# Redesigning an antibody Fv against an ArnR1-like winged helix-turn-helix protein

The binder covers a mostly helical surface, rich in charged side chains, together with a neighboring loop. This surface belongs to an ArnR1-like winged helix-turn-helix domain-containing protein from candidate division MSBL1.

Target sequence: MRRSKYEVVRDILALAGERSSLSKSKIKRKVGLNYTQVEKYISHLQDKGILLEGREGNPETKYKVSEKGRELKEKLDDVTDYL

Starting Fv: VH: QVQLQESGPGLVEPSGTLSLTCAVSGGPVGRHWILTWVRQTPGTGLEWIGEIKALTTTNYNPSLKSRVTISVDKSKNQFSLKLSSVIAADTAAYYCARASKTYLLLRYWGQGTLVTVSS VL: DIQMTQSPSSLSASVGDRVSITCRASQNIGYGVNWYQQKPGKAPKLLINAADMLASGVPSRVSGSGSGTDFTLTISSLQSEDFATYYCQQYYGGSWTFGQGTKVEIK

Predicted complex (target, then binder):
Amino acid sequence: MRRSKYEVVRDILALAGERSSLSKSKIKRKVGLNYTQVEKYISHLQDKGILLEGREGNPETKYKVSEKGRELKEKLDDVTDYL
Amino acid sequence: QVQLQESGPGLVEPSGTLSLTCAVSGGPVGRHWILTWVRQTPGTGLEWIGEIKALTTTNYNPSLKSRVTISVDKSKNQFSLKLSSVIAADTAAYYCARASKTYLLLRYWGQGTLVTVSS
Amino acid sequence: DIQMTQSPSSLSASVGDRVSITCRASQNIGYGVNWYQQKPGKAPKLLINAADMLASGVPSRVSGSGSGTDFTLTISSLQSEDFATYYCQQYYGGSWTFGQGTKVEIK
């Protein structure tokens, strides 16, 4: 059964805790997406200002969750707790 | 909008138990959250008392640990602080707060309530 | 337990001044610092998360920097609403700890 877009976004944003960086490979592995899906979600979330490019890391780009993204994650968590 | 409000007696006798409740509205006390108590005096500034994380896991300030209990009542959407064997130094403003388990930041705070320990 | 040493404990400044407040952690905590502003009779207000990320509604004259053990909060041009007490707070360890605060007073 396919997850909703909001469940996928919530899972992506959960990976960017204060002690961990967010990369395409981490999203693919931990959220269970293929690279095409990862590219689509990252592009969309950047367009909405939810993800920002952080300082480039070796070997791949690292991303961080913006304040808008952190607020979104918290709202999604509020909703999830009621279900 | 998430709001927090402390309640409880403002005066406690020495050696008694300080007991406060934090009512949360506009959002849950559920598994994504860290429910926190912080106190403040003019002389010591802000002091973290402790937390209950994800409804189950407690962590307390080592200096207070033997006297502190934090608990949650999910059905009332509330959490509580008990501090036993109080002394004059426990006189403070007490704040409740809710933090995201993911981002570890205290975005929502109560107004604070003054508790005085006096003989 | 991770100690946060804040300096100065107070400072006097005028509107338009640039001020800096520092925190030093007793061990390497990466970016594990928040900054709060508190005005008399009010709860603390989150200004900065993760050393340098401004919270919603915080004006751009406020900034944070640093990593590891040394962290700085800077207000580039003080305004009247900036006279308050500022706290750093670490969240890296199992126990959260605050700096002792810095009171920013009008000169």

However plausible they look, all structures and binding effects here are computed, not measured. Binder residues are labeled heavy or light and numbered sequentially along each chain.

## Heavy His32→Asn + light Asn49→Arg

Is this pair worth keeping? No, predicted binding declines.

Heavy His32 rests against target Asp77 and Asp81, and light Asn49 hydrogen-bonds to target Arg70. The variant cannot be placed reliably on the target, and this round alone cannot separate the replacements.

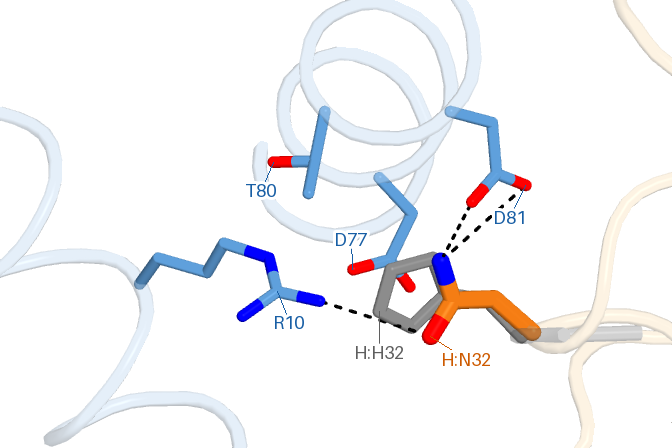
Heavy His32→Asn, with the old side chain gray, the new one orange, and target Arg10, Asp77, Thr80 and Asp81 blue. Dashes in these pictures mark polar contacts in a single prediction; a bond that most other predictions lack is treated as absent in the text.

## Heavy Thr102→Val + heavy Tyr103→Ala

True or false: these replacements boost affinity? False; predicted affinity falls sharply.

In CDR-H3, heavy Thr102 hydrogen-bonds to target Lys73, while heavy Tyr103 bonds to the target's Leu13 backbone and lies against Arg70 and Lys73. Both hydroxyls and the ring disappear together, and no dependable bound structure emerges.

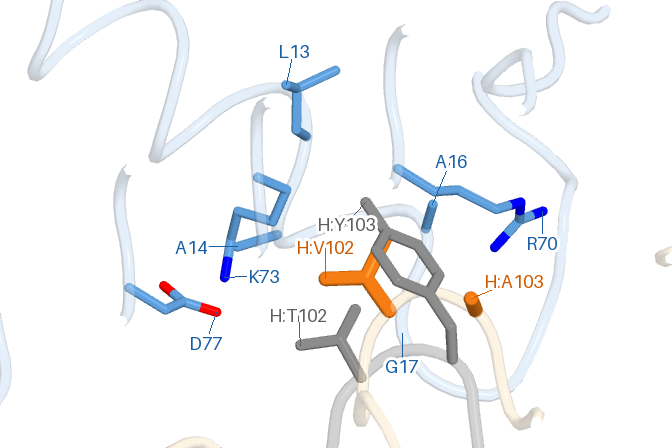
Heavy Thr102→Val + Tyr103→Ala near target Leu13, Ala14, Arg70 and Lys73.

## Heavy Arg107→Trp

How does this variant compare with the best design so far? It is predicted to bind far worse.

Heavy Arg107, in CDR-H3, forms salt bridges with target Glu67, Glu71 and Glu74 along a helix face. Bulky, neutral tryptophan cannot balance those charges, which probably explains why no convincing complex forms.

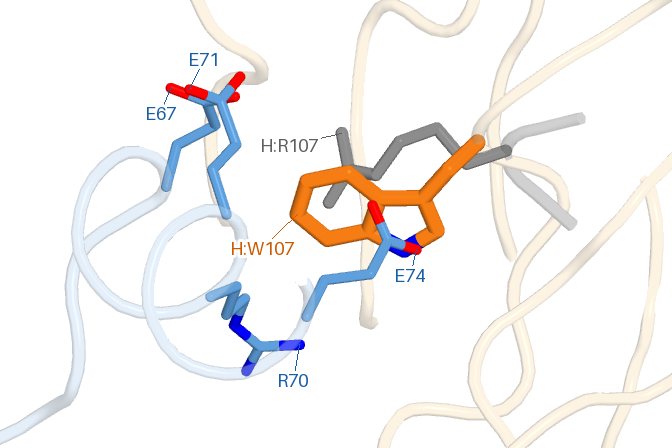
Heavy Arg107→Trp beside target Glu67, Arg70, Glu71 and Glu74.

## Heavy His32→Asn

Should this replacement be avoided on its own? Not necessarily; it is predicted to be neutral.

The CDR-H1 asparagine hydrogen-bonds to target Arg10, Asp81 and the Asp77 backbone, but heavy Arg31 loses its bonds to Asp81. These changes may cancel, and histidine stays. The first round's decline therefore points to light Asn49→Arg, perhaps through repulsion from target Arg70.

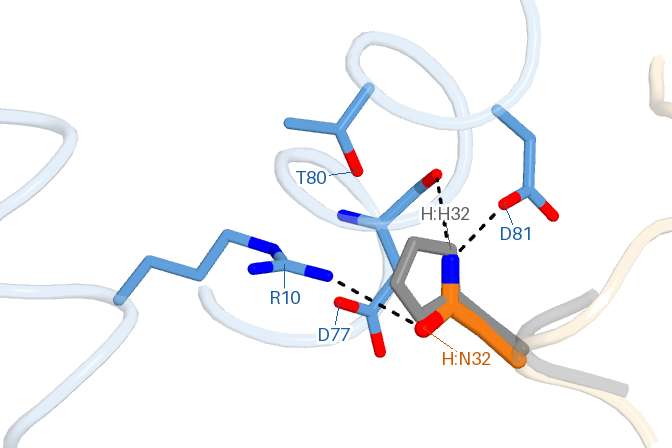
Heavy His32→Asn among target Arg10, Asp77, Thr80 and Asp81.

## Heavy Pro28→Phe

Is this variant a poorer binder than the best design so far? No, it is predicted to be better and is carried forward.

Like proline, the CDR-H1 phenylalanine lies against target Asp78, Asp81 and Tyr82, but it adds a backbone hydrogen bond to Asp78. Proline lacks an amide hydrogen, so gaining one may outweigh the contacts that heavy Arg31 and His32 lose with target Asp81.

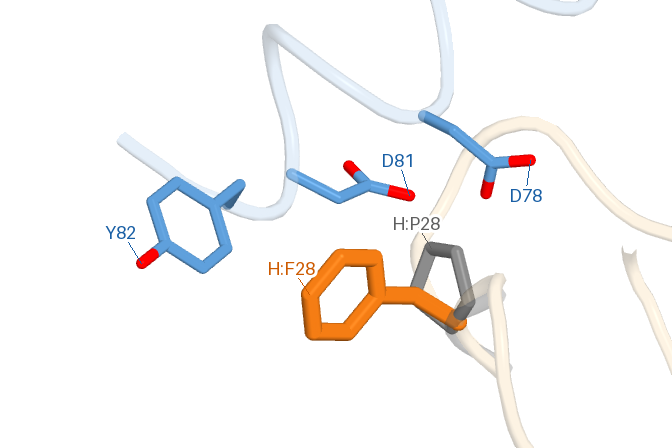
Heavy Pro28→Phe beside target Asp78, Asp81 and Tyr82.

## Heavy Tyr103→Phe

Would this replacement be worth adopting? Not especially; computed binding barely changes, and tyrosine stays.

The hydrogen bond to target Leu13 goes, yet the ring still meets Arg70 and Lys73 and now reaches Val65. Heavy Arg107 also comes near the like-charged target Arg70. The hydroxyl appears dispensable.

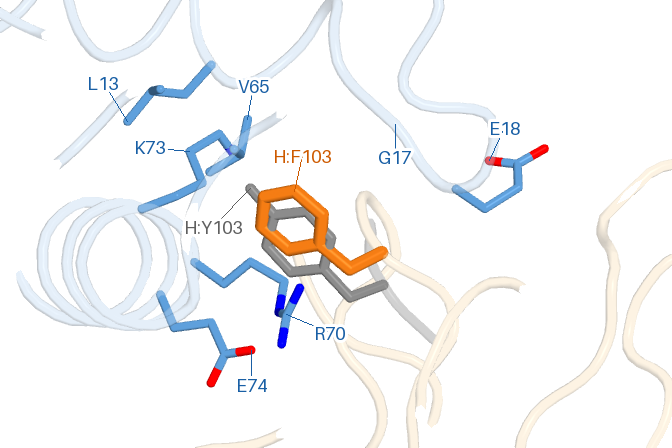
Heavy Tyr103→Phe among target Leu13, Val65, Arg70 and Lys73.

## Heavy Tyr103→Gln

True or false: glutamine here raises affinity? False; modeled affinity drops steeply.

Glutamine can hydrogen-bond but offers no broad ring to the long side chains of target Arg70 and Lys73, and the variant has no trustworthy placement. Since phenylalanine is tolerated, aromatic packing seems to be what matters.

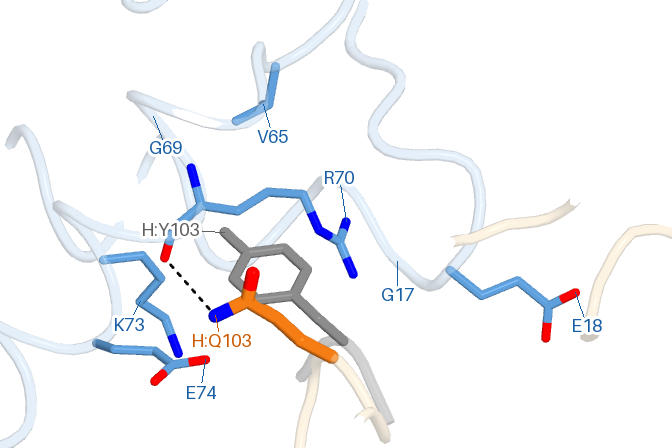
Heavy Tyr103→Gln near target Gly17, Val65, Arg70 and Lys73.

## Heavy Gly27→Tyr + light Ala50→Gly

Where does this pair stand against the best design so far? Its predicted binding is much weaker.

Heavy Gly27 grazes target Asp78, and light Ala50 sits against target Arg19. Crowding in CDR-H1 or lost packing in CDR-L2 could be responsible, but the complex is too uncertain to tell.

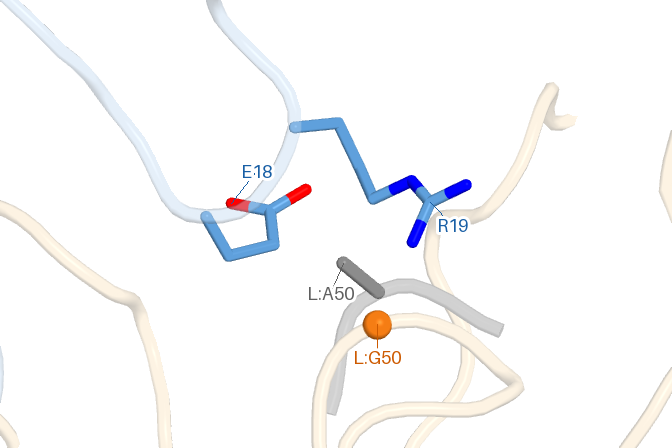
Light Ala50→Gly near target Glu18 and Arg19.

## Heavy Thr102→Glu

Should glutamate be avoided here? No, it boosts predicted binding and is kept.

Threonine's hydrogen bond to target Lys73 gives way to salt bridges with Arg10 and Lys73, plus packing against Ala14. Heavy His32 also gains hydrogen bonds to target Arg10 and Thr80. These gains apparently outweigh the nearby negative charge of target Asp77.

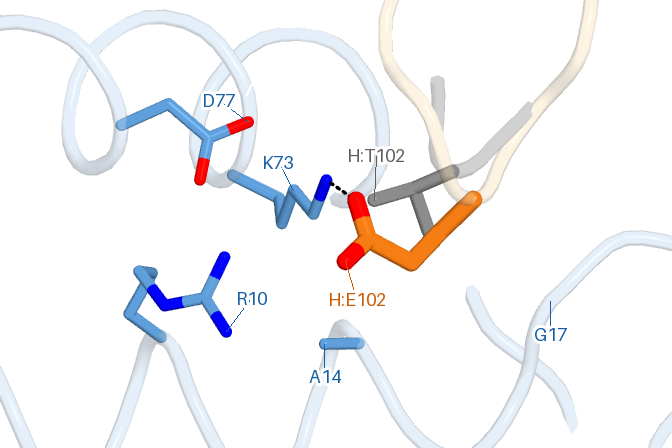
Heavy Thr102→Glu among target Arg10, Ala14, Lys73 and Asp77.

## Light Ser56→Asp

Does this make a poorer binder than the best design so far? Yes, it is predicted to be poorer.

The CDR-L2 serine hydrogen-bonds to target Glu71, whereas aspartate sets one acid against another. Repulsion probably costs more than a new salt bridge between light Asp52 and target Arg19 returns.

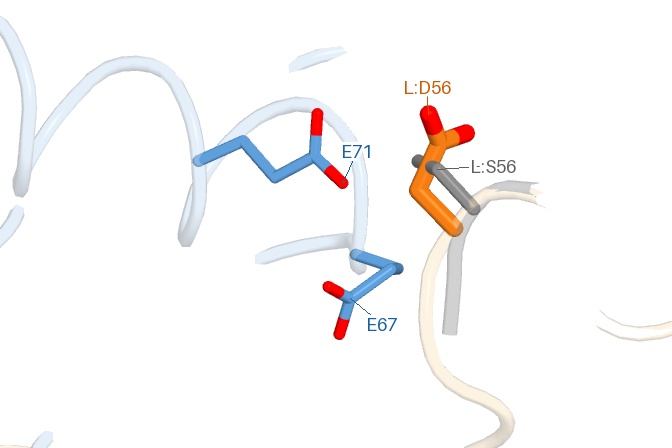
Light Ser56→Asp beside target Glu67 and Glu71.

## Heavy Leu104→Pro

Is proline worth keeping here? Not especially; expected binding hardly moves, so leucine remains.

This CDR-H3 position goes from skimming target Glu18 to resting against it. Heavy Ser100 gains a hydrogen bond to target Asp77 while heavy Tyr108 loses one to target Glu74, seemingly an even trade.

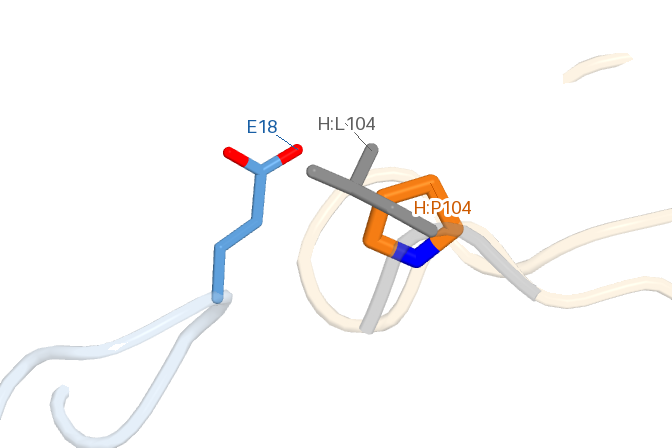
Heavy Leu104→Pro next to target Glu18.

## Light Tyr31→Asn + light Gly93→Asn

True or false: this pair increases affinity? True, predicted affinity rises, and both are carried forward.

Light Tyr31, in CDR-L1, only brushes target Glu18, and its successor brushes Glu18 and Arg19. Light position 93, in CDR-L3, makes no lasting contact either way. Heavy Arg107 gains packing against target Glu74, but the contacts neither explain the improvement well nor single out either replacement.

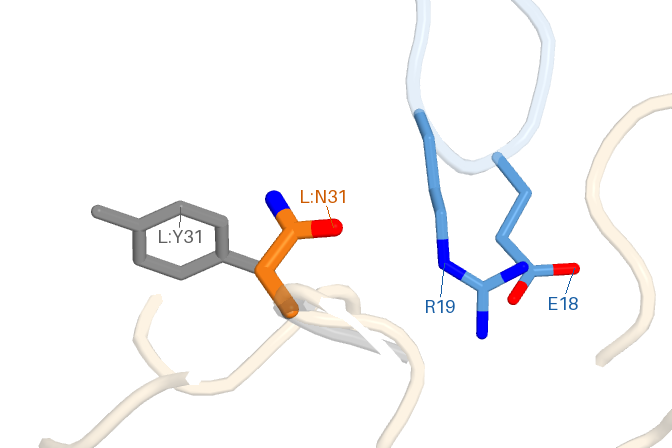
Light Tyr31→Asn near target Glu18 and Arg19.

## Heavy Trp33→Gly + heavy Glu102→Asp

How does this variant measure up to the best design so far? It is modeled as binding far worse.

Heavy Trp33 covers target Glu74, Asp77 and Asp78 and hydrogen-bonds to Asp78; glycine keeps none of this. The shorter heavy Asp102 retains the salt bridge to target Lys73 but loses Arg10. Either loss could contribute.

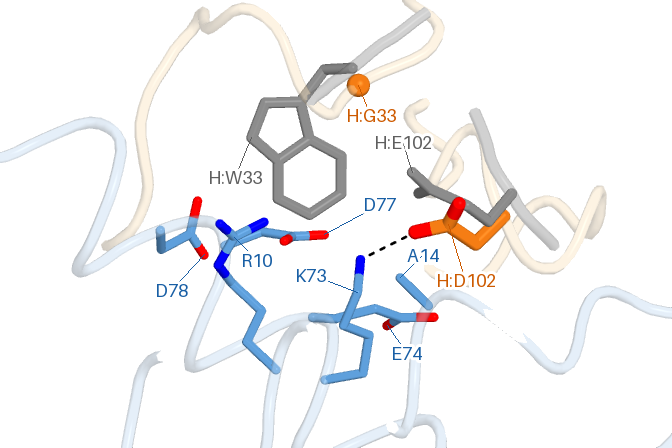
Heavy Trp33→Gly + Glu102→Asp with target Arg10, Lys73, Glu74, Asp77 and Asp78.

## Light Gly32→Tyr

Is this a replacement to avoid? Yes, predicted binding drops.

Glycine scarcely reaches target Glu18 and Arg19, while tyrosine leans on Glu18 and bonds to its backbone. However, light Ile29 loses its backbone bond to target Arg19, and heavy Tyr103 and Arg107 lose packing against target Glu74. Added bulk in CDR-L1 may shift the wider interface.

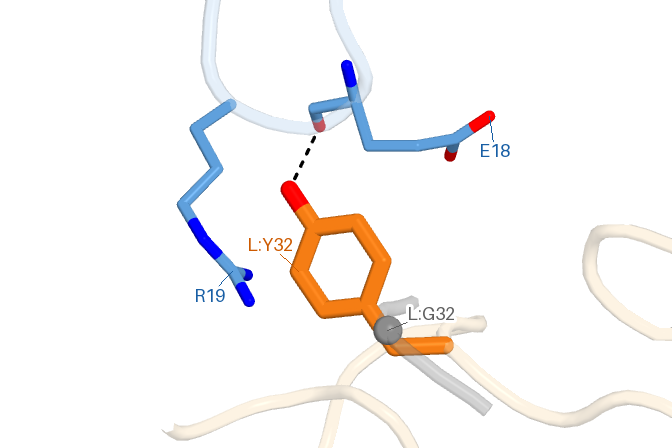
Light Gly32→Tyr beside target Glu18 and Arg19.

## Light Ile29→Leu

Is this variant poorer than the best design so far? No, it is predicted to be equivalent, and isoleucine stays.

The CDR-L1 backbone hydrogen bond to target Arg19 fades to a glancing contact, while heavy His32 gains packing against target Asp81. That bond seems not to be essential.

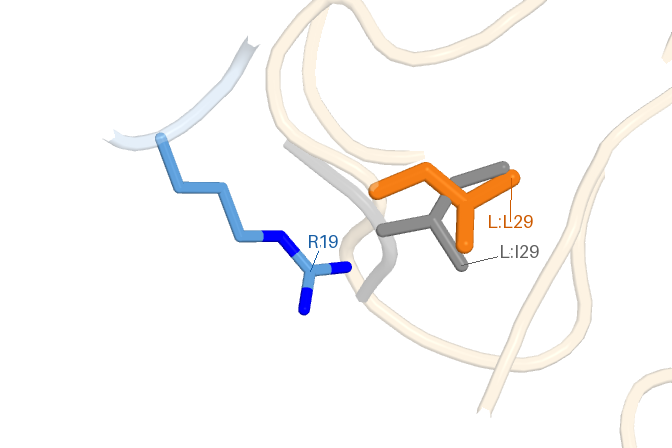
Light Ile29→Leu near target Arg19.

## Heavy Gly27→Lys

If lysine were adopted here, would it be worth keeping? No, computed binding declines greatly.

Lysine presses against target Asp78, which glycine only grazes, but forms no salt bridge. Neighboring heavy Phe28 loses its backbone bond and packing there. The tyrosine-containing pair also fares badly, so this loop may need glycine's small size or flexibility.

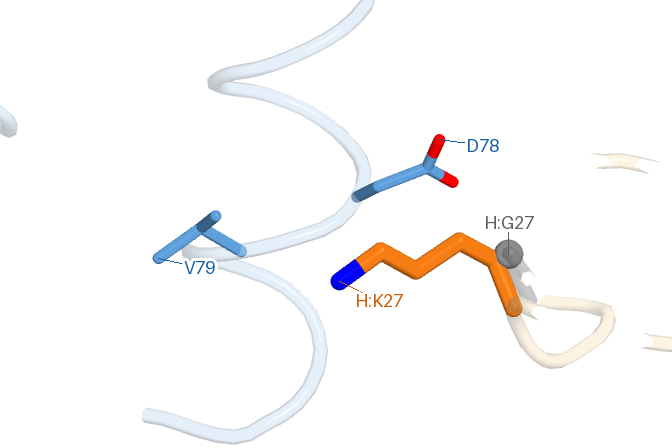
Heavy Gly27→Lys beside target Asp78 and Val79.

## Heavy Pro28→Phe + heavy Thr102→Glu + light Tyr31→Asn + light Gly93→Asn

These replacements make up the best design overall. It is predicted to bind far better than the start, with moderate confidence in the modeled interface.

Final Fv: VH: QVQLQESGPGLVEPSGTLSLTCAVSGGFVGRHWILTWVRQTPGTGLEWIGEIKALTTTNYNPSLKSRVTISVDKSKNQFSLKLSSVIAADTAAYYCARASKEYLLLRYWGQGTLVTVSS VL: DIQMTQSPSSLSASVGDRVSITCRASQNIGNGVNWYQQKPGKAPKLLINAADMLASGVPSRVSGSGSGTDFTLTISSLQSEDFATYYCQQYYNGSWTFGQGTKVEIK

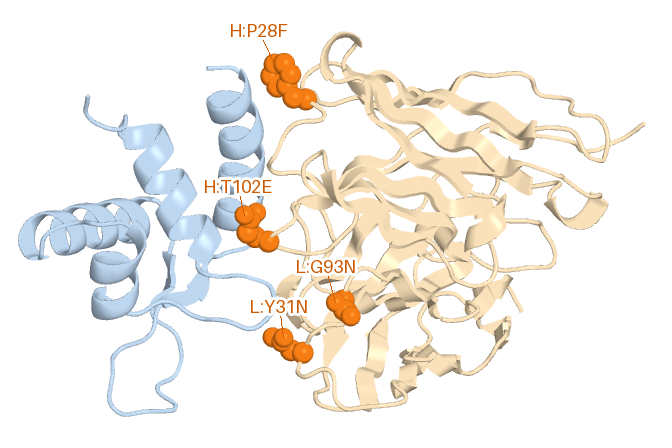
The final complex, with the target pale blue, the binder pale orange and the replaced side chains as orange spheres.

## What this target wants from a binder

The predictions favor an interface carried mainly by CDR-H1 and CDR-H3, with charges matched locally. Heavy Arg107 faces target Glu67, Glu71 and Glu74, heavy Arg98 pairs with target Asp78, and heavy Glu102 is long enough to bridge target Arg10 and Lys73.

They also favor aromatic side chains against the helices: phenylalanine at heavy 28, tyrosine or phenylalanine at heavy 103, and probably tryptophan at heavy 33. Asparagines at light 31 and 93 are favored together, for unclear reasons.

They disfavor an acid at light 56, probably arginine at light 49, and large side chains in place of heavy Gly27 or light Gly32, where new contacts come at the expense of existing ones.